User: The target is a DUF6415 family natural product biosynthesis protein from Streptomyces: MSQQPDFLLDLDAMRRTVAEALRERNCDGHPRPTLTTLGRLLPRLRVHAAALLPIIEGRLQEMSADDPRRGEIGLEVKRARGAQDVRLTNDFPRDIASMRHLARLVSTLIDITADGRQPLGRGDAIGPDHPAPRASP

The starting design is a 94-residue minibinder: SKSLSEEEKIIAASIVASALGMNKEEAREAVEEFVEEYSDKKSVFVAKNLVNQLEKKGKKEKLTVYLDKDGKNRKEITLEEAKKILEEMEKKLQ

Where does it sit?

Expert: On a mostly helical face, where target Val47, Ala50, Ala51, Pro54 and Ile55 form a nonpolar strip under binder Leu20, Phe34, Tyr38, Phe45 and Val46. Glutamates on binder helix 2 pair with target Arg44, and helix 3 reaches a target loop at Phe7. All structures and binding outcomes here are computed, and none has been measured.

User: In the first trial, do the binder swaps L20F and L50I impair binding?

Expert: Yes, predicted binding is severely impaired. Binder Leu20 lies against target Arg46, Val47, Ala50 and Gln84, and binder Leu50 also meets that alanine. The variant cannot be placed reliably, so crowding is only a guess, and neither swap can be singled out.

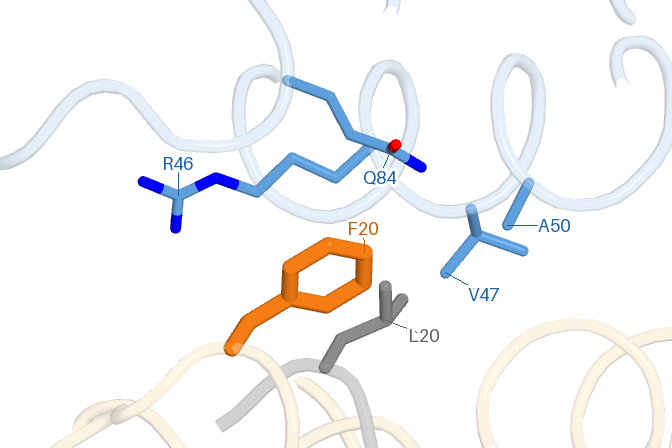
L20F beside target Arg46, Val47, Ala50 and Gln84, with the old side chain gray, the new one orange and target residues blue. These views use one predicted model apiece and draw its polar contacts as dashes; a bond that most other predictions lack is treated as absent in the text.

User: Is the F45H variant a stronger or weaker binder than the start?

Expert: Weaker, by prediction. Phe45, on binder helix 3, covers target Pro54 and Ile55, whereas histidine meets target Phe7 instead. The smaller, more polar ring may suit that nonpolar patch less well.

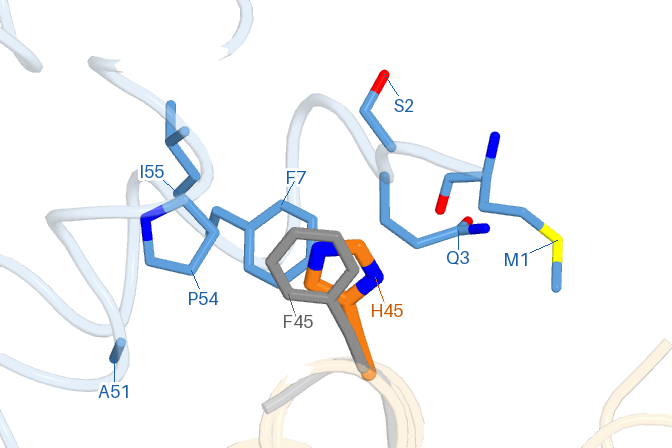
F45H near target Phe7, Pro54 and Ile55.

User: Is K42V bad news for binding?

Expert: No, the prediction is good news. On binder helix 3, Lys42 rests on target Phe7, while valine meets target Leu8 and Leu9. A nonpolar side chain plausibly suits these leucines, even though binder Leu20 loses target Val47 and binder Leu50 loses target Ala50. This becomes the working design.

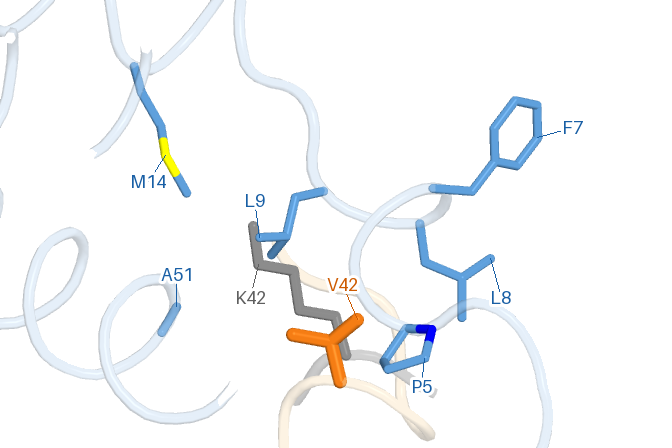
K42V near target Phe7, Leu8 and Leu9.

User: Is binding enhanced by adding A30W and F45V?

Expert: No, it is predicted to fall sharply. Ala30, on binder helix 2, only grazes target Pro43 and Val47. Tryptophan may not fit there, and valine may cover target Pro54 and Ile55 poorly, but no dependable arrangement emerges to test either idea.

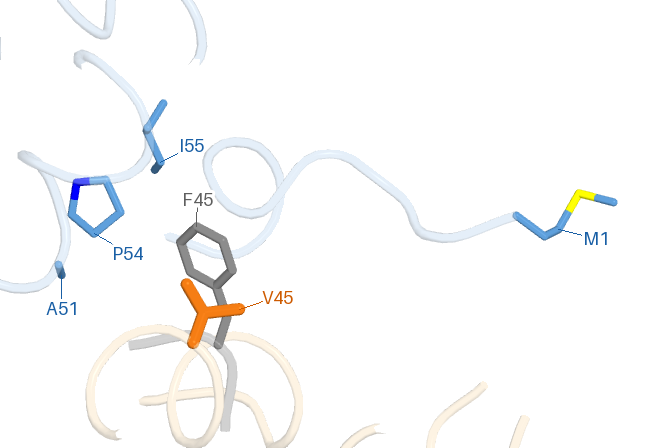
F45V near target Ala51, Pro54 and Ile55.

User: Is binding diminished with E26W and F45M?

Expert: Yes, modelled binding is greatly diminished. On binder helix 2, tryptophan keeps Glu26's contact with target Pro43 and adds target Leu38, Leu42 and Leu88. Methionine keeps target Pro54 but trades Ile55 for Pro5, and binder Gly21 loses its backbone hydrogen bond to target Arg87. Extra nonpolar contact evidently guarantees no gain.

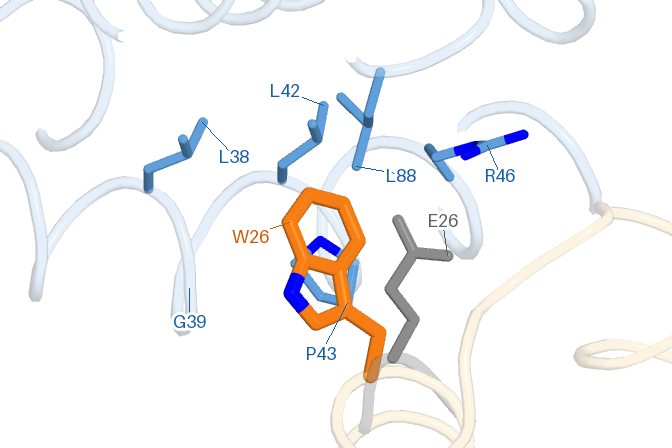
E26W near target Leu38, Leu42, Pro43 and Leu88.

User: Are E29M and F45Y likely to make the binder stickier?

Expert: No, it is expected to be far less sticky. Binder Glu29 lies against target Arg40 and Pro43 and forms a salt bridge with Arg44, while uncharged methionine finds no lasting partner. Tyrosine exchanges target Ile55 for Pro5. Either change could be costly.

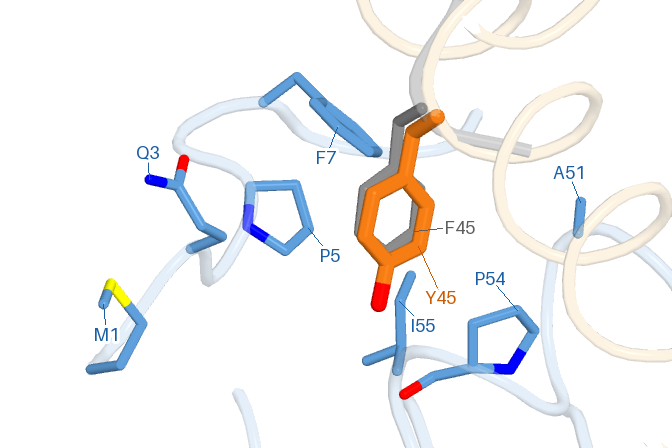
F45Y near target Pro5, Pro54 and Ile55.

User: Do E33A and F45R impair binding?

Expert: No, predicted binding is left about intact. Binder Ala33 still touches target Arg44 but loses the salt bridge and the contact with target His48. The new arginine leaves target Pro54 and Ile55 for Phe7. Binder Glu36 and Glu37 now pair with target Arg44, which may compensate. The working design still carries only K42V.

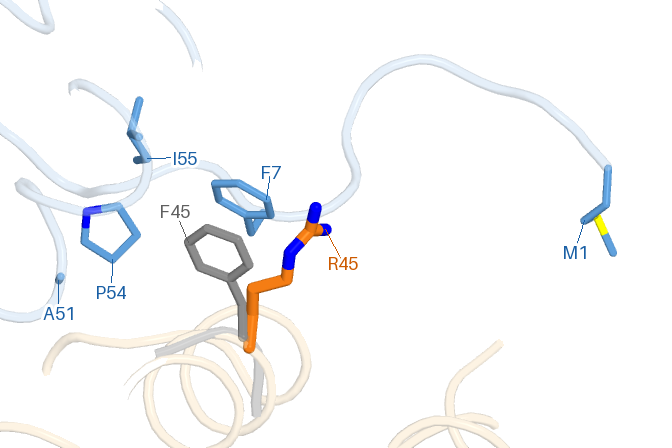
F45R near target Phe7, Pro54 and Ile55.

User: Is the Y38H variant stronger or weaker than the working design?

Expert: Weaker, as modelled. Tyr38, in a binder loop, nestles among target Met14, Val47, His48 and Ala51 and hydrogen-bonds to that histidine. The shorter replacement only brushes this hollow, probably leaving it underfilled.

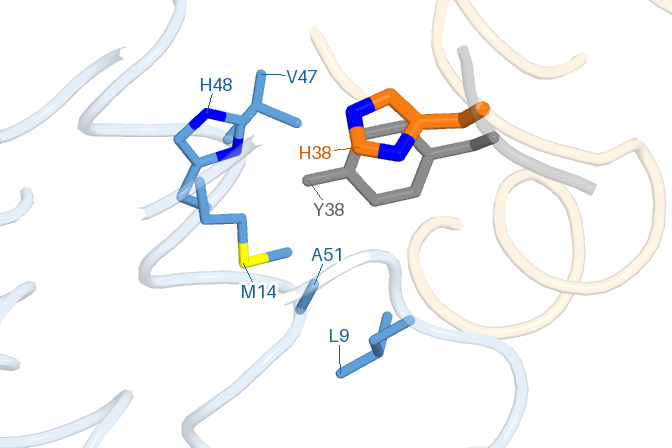
Y38H among target Met14, Val47, His48 and Ala51.

User: Are E26K and E29N bad news?

Expert: Yes, very bad news for predicted binding. Binder Lys26 gives up target Pro43 and hardly reaches Leu88, while binder Asn29 loses the salt bridge to target Arg44. The binder shifts, and its Gly21 no longer bonds to target Arg87. Making this helix less negative probably suits the arginine-rich surface poorly.

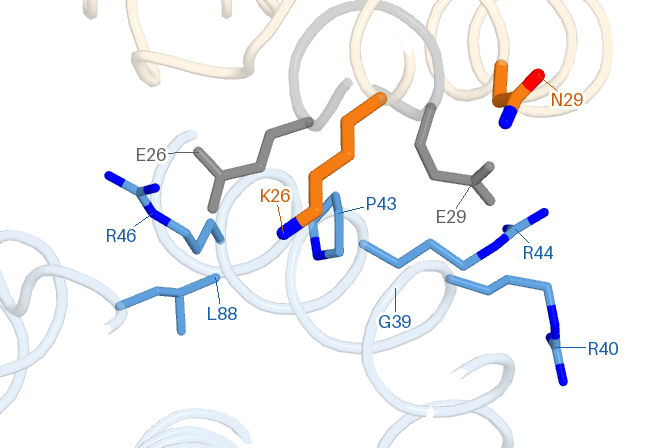
E29N and E26K near target Arg40, Pro43, Arg44 and Leu88.

User: Is binding enhanced by E37H with K69E?

Expert: Yes, computed binding is enhanced. Glu37, on binder helix 2, has no stable partner in the working design, whereas histidine hydrogen-bonds to target Asp10 and touches Ala13. Binder Val42 and Phe45 also gain target Phe7. Binder loop position 69 makes no lasting contact either way, so histidine is the likelier cause, though the trial does not isolate it. Both swaps are kept.

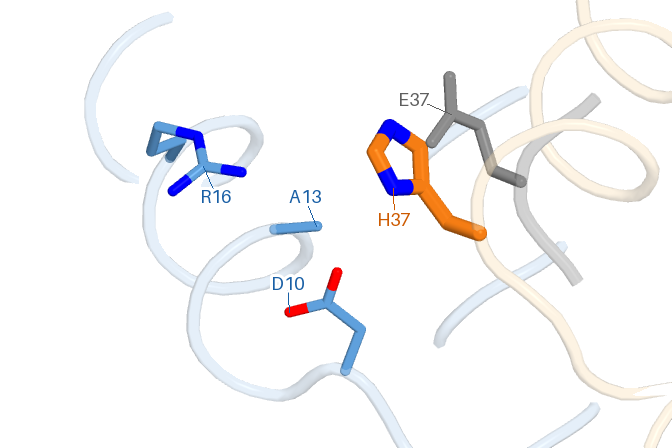
E37H near target Asp10, Ala13 and Arg16.

User: Is binding diminished with H37K and V42I?

Expert: Yes, it is diminished in the prediction. Lysine loses the histidine's hold on target Asp10 and Ala13, so a positive charge alone seems no substitute. Isoleucine keeps target Leu9 but trades Phe7 for Pro5, and binder Phe45 also loses target Phe7.

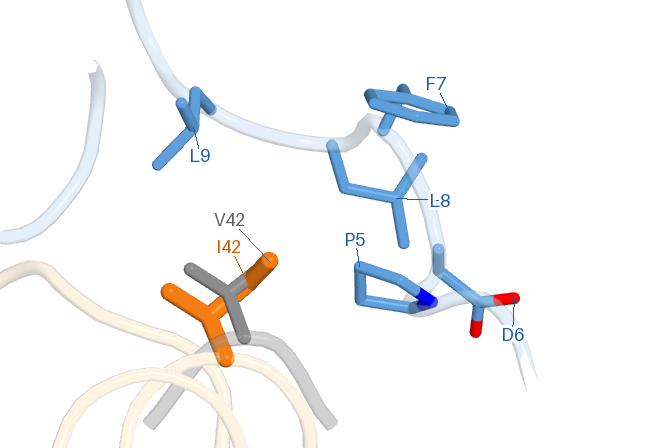
V42I near target Pro5, Phe7 and Leu9.

User: Are H37E and F45K likely to make the binder stickier?

Expert: No, it is predicted to be much less sticky. Restoring glutamate removes the hydrogen bond to target Asp10, and lysine abandons target Phe7, Pro54 and Ile55. A new salt bridge from binder Lys57 to target Asp85 apparently cannot make up the difference.

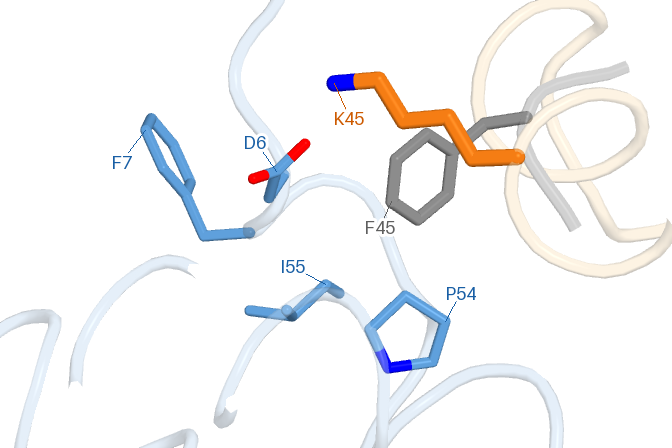
F45K near target Asp6, Phe7, Pro54 and Ile55.

User: Do A30G and Q53Y impair binding?

Expert: Yes, modelled binding is impaired. Glycine skims target Pro43 and Val47 much as alanine does, but may loosen binder helix 2. On binder helix 3, tyrosine loses Gln53's hydrogen bond to target Arg81 and finds no replacement. Their separate effects are unknown.

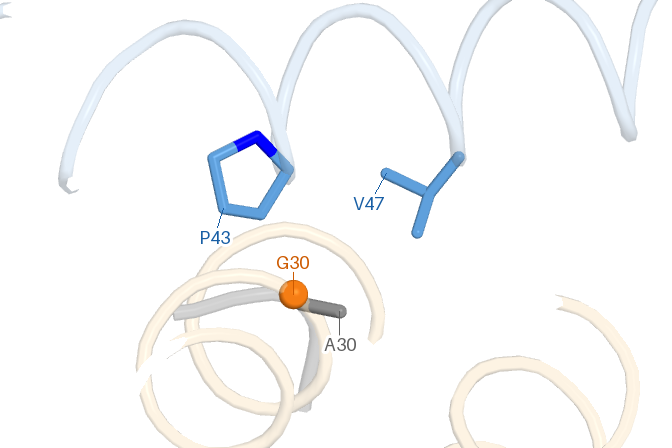
A30G beside target Pro43 and Val47.

User: Is the variant with V42I and Q53M stronger or weaker?

Expert: Neither, it is predicted to be about on par with the working design, which stays as it is. Isoleucine leaves target Phe7 and lies against Pro5, Leu8 and Leu9. Methionine rests on target Arg81 without the hydrogen bond, suggesting that bond is dispensable.

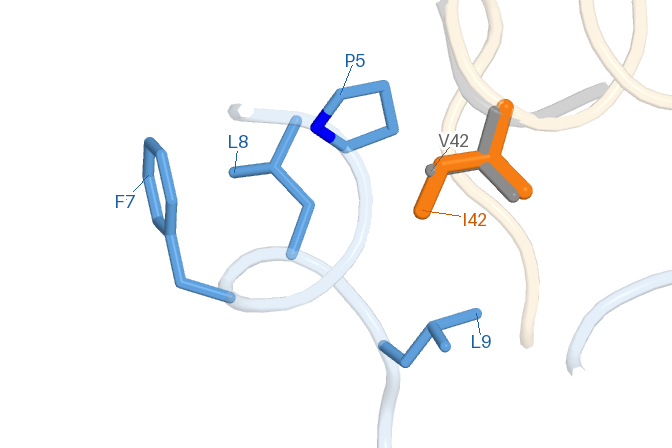
V42I near target Pro5, Phe7, Leu8 and Leu9.

User: Is E32K bad news?

Expert: No, the prediction is neither good nor bad, and the swap is not kept. Binder Glu32 forms a salt bridge with target Arg44, which lysine scarcely contacts. Binder Glu29 and Glu33 pair with the same arginine, perhaps making this bridge redundant.

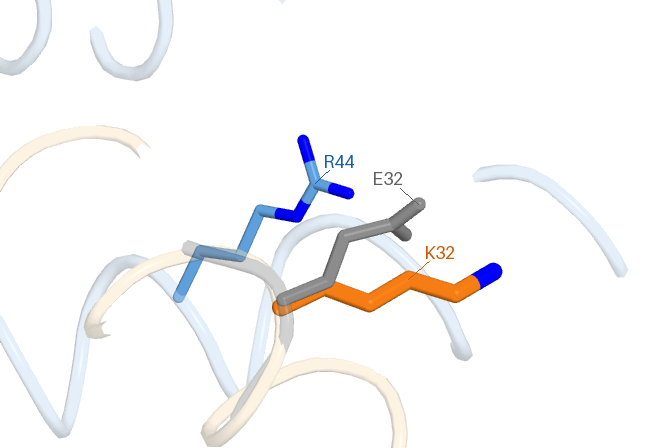
E32K beside target Arg44.

User: Is binding enhanced by F34I and V42L?

Expert: Yes, predicted binding is enhanced. On binder helix 2, isoleucine keeps Phe34's contact with target Val47, and leucine, like valine, meets target Phe7 and Leu9. New hydrogen bonds join binder Glu33 to target Thr17 and binder Tyr38 to the backbone of target Val47, while binder Gln53 loses its bond to target Arg81. The reshaped side chains may let their neighbours settle better. Both join the working design.

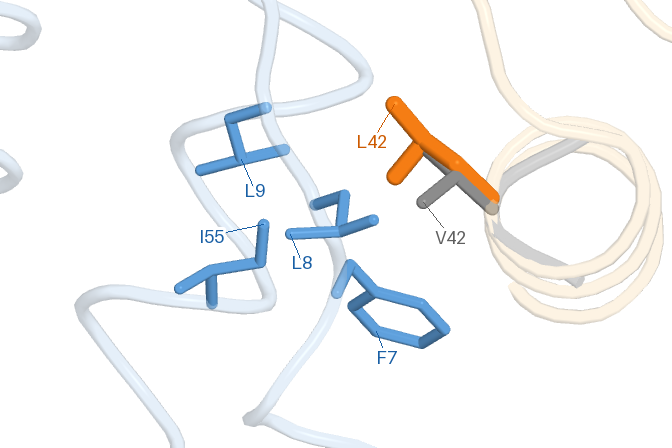
V42L near target Phe7, Leu8, Leu9 and Ile55.

User: Is binding diminished with Q53R?

Expert: No, computed binding is essentially undiminished. Binder Gln53 now only grazes target Arg81. Arginine lies against it but brings like charges together, so contact and repulsion may cancel. Glutamine stays.

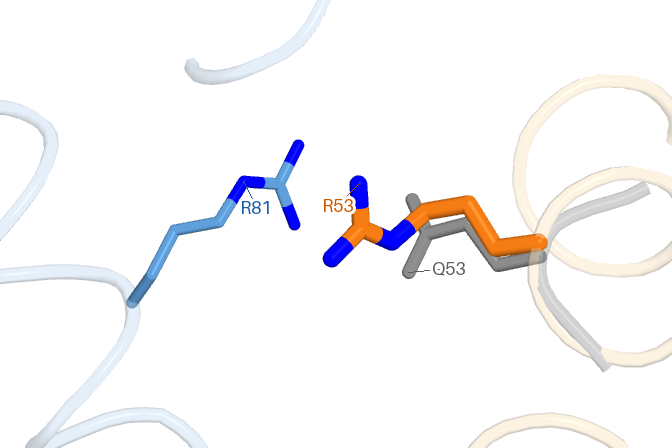
Q53R beside target Arg81.

User: Are A30R and N49R likely to make the binder stickier?

Expert: No, it is expected to be far less sticky. Binder Ala30 sits near target Pro43 and Val47, and Asn49 on binder helix 3 rests on target Pro54. Long, charged side chains may fit badly at these nonpolar spots, but there is no trustworthy placement to confirm it.

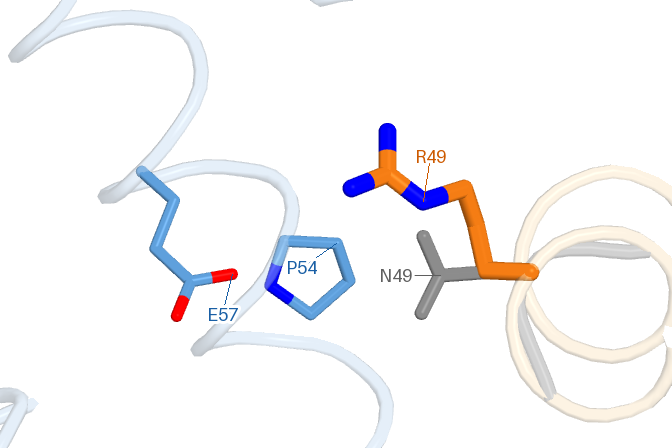
N49R laid onto the earlier design's pose, near target Pro54 and Glu57.

User: Which design is best overall?

Expert: The one carrying F34I, E37H, K42L and K69E, which is predicted to bind far better than the start, with a confidently modelled interface: SKSLSEEEKIIAASIVASALGMNKEEAREAVEEIVEHYSDKLSVFVAKNLVNQLEKKGKKEKLTVYLDEDGKNRKEITLEEAKKILEEMEKKLQ

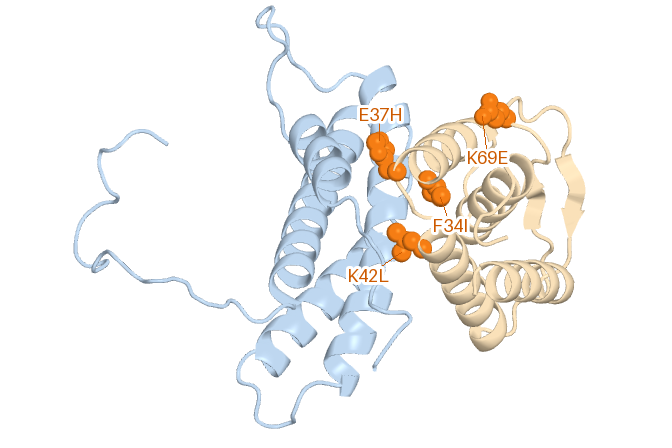
The whole final complex, with the target pale blue, the binder pale orange and side chains that differ from the start as orange spheres.

User: What does this target want from a binder?

Expert: The predictions favor nonpolar cover for the strip around target Val47, Ala50 and Ala51, supplied by binder Leu20, Ile34, Val46 and Leu50, with Tyr38 adding both bulk and hydrogen bonds. They favor an aliphatic residue at binder position 42 against the target's Phe7 to Leu9 loop, with leucine faring best when paired with Ile34. Phenylalanine is the safest choice at binder position 45, although arginine is tolerated alongside E33A.

On the polar side, they favor binder Glu29 facing target Arg44 and binder His37 facing target Asp10, though both inferences come from paired swaps. Binder positions 32 and 53 allow some variety. The changes to avoid are shrinking binder Tyr38 to histidine and removing its Glu26 and Glu29 together. Binder Ala30 is also best left alone, since every variant replacing it, always with a second swap, is predicted to bind worse.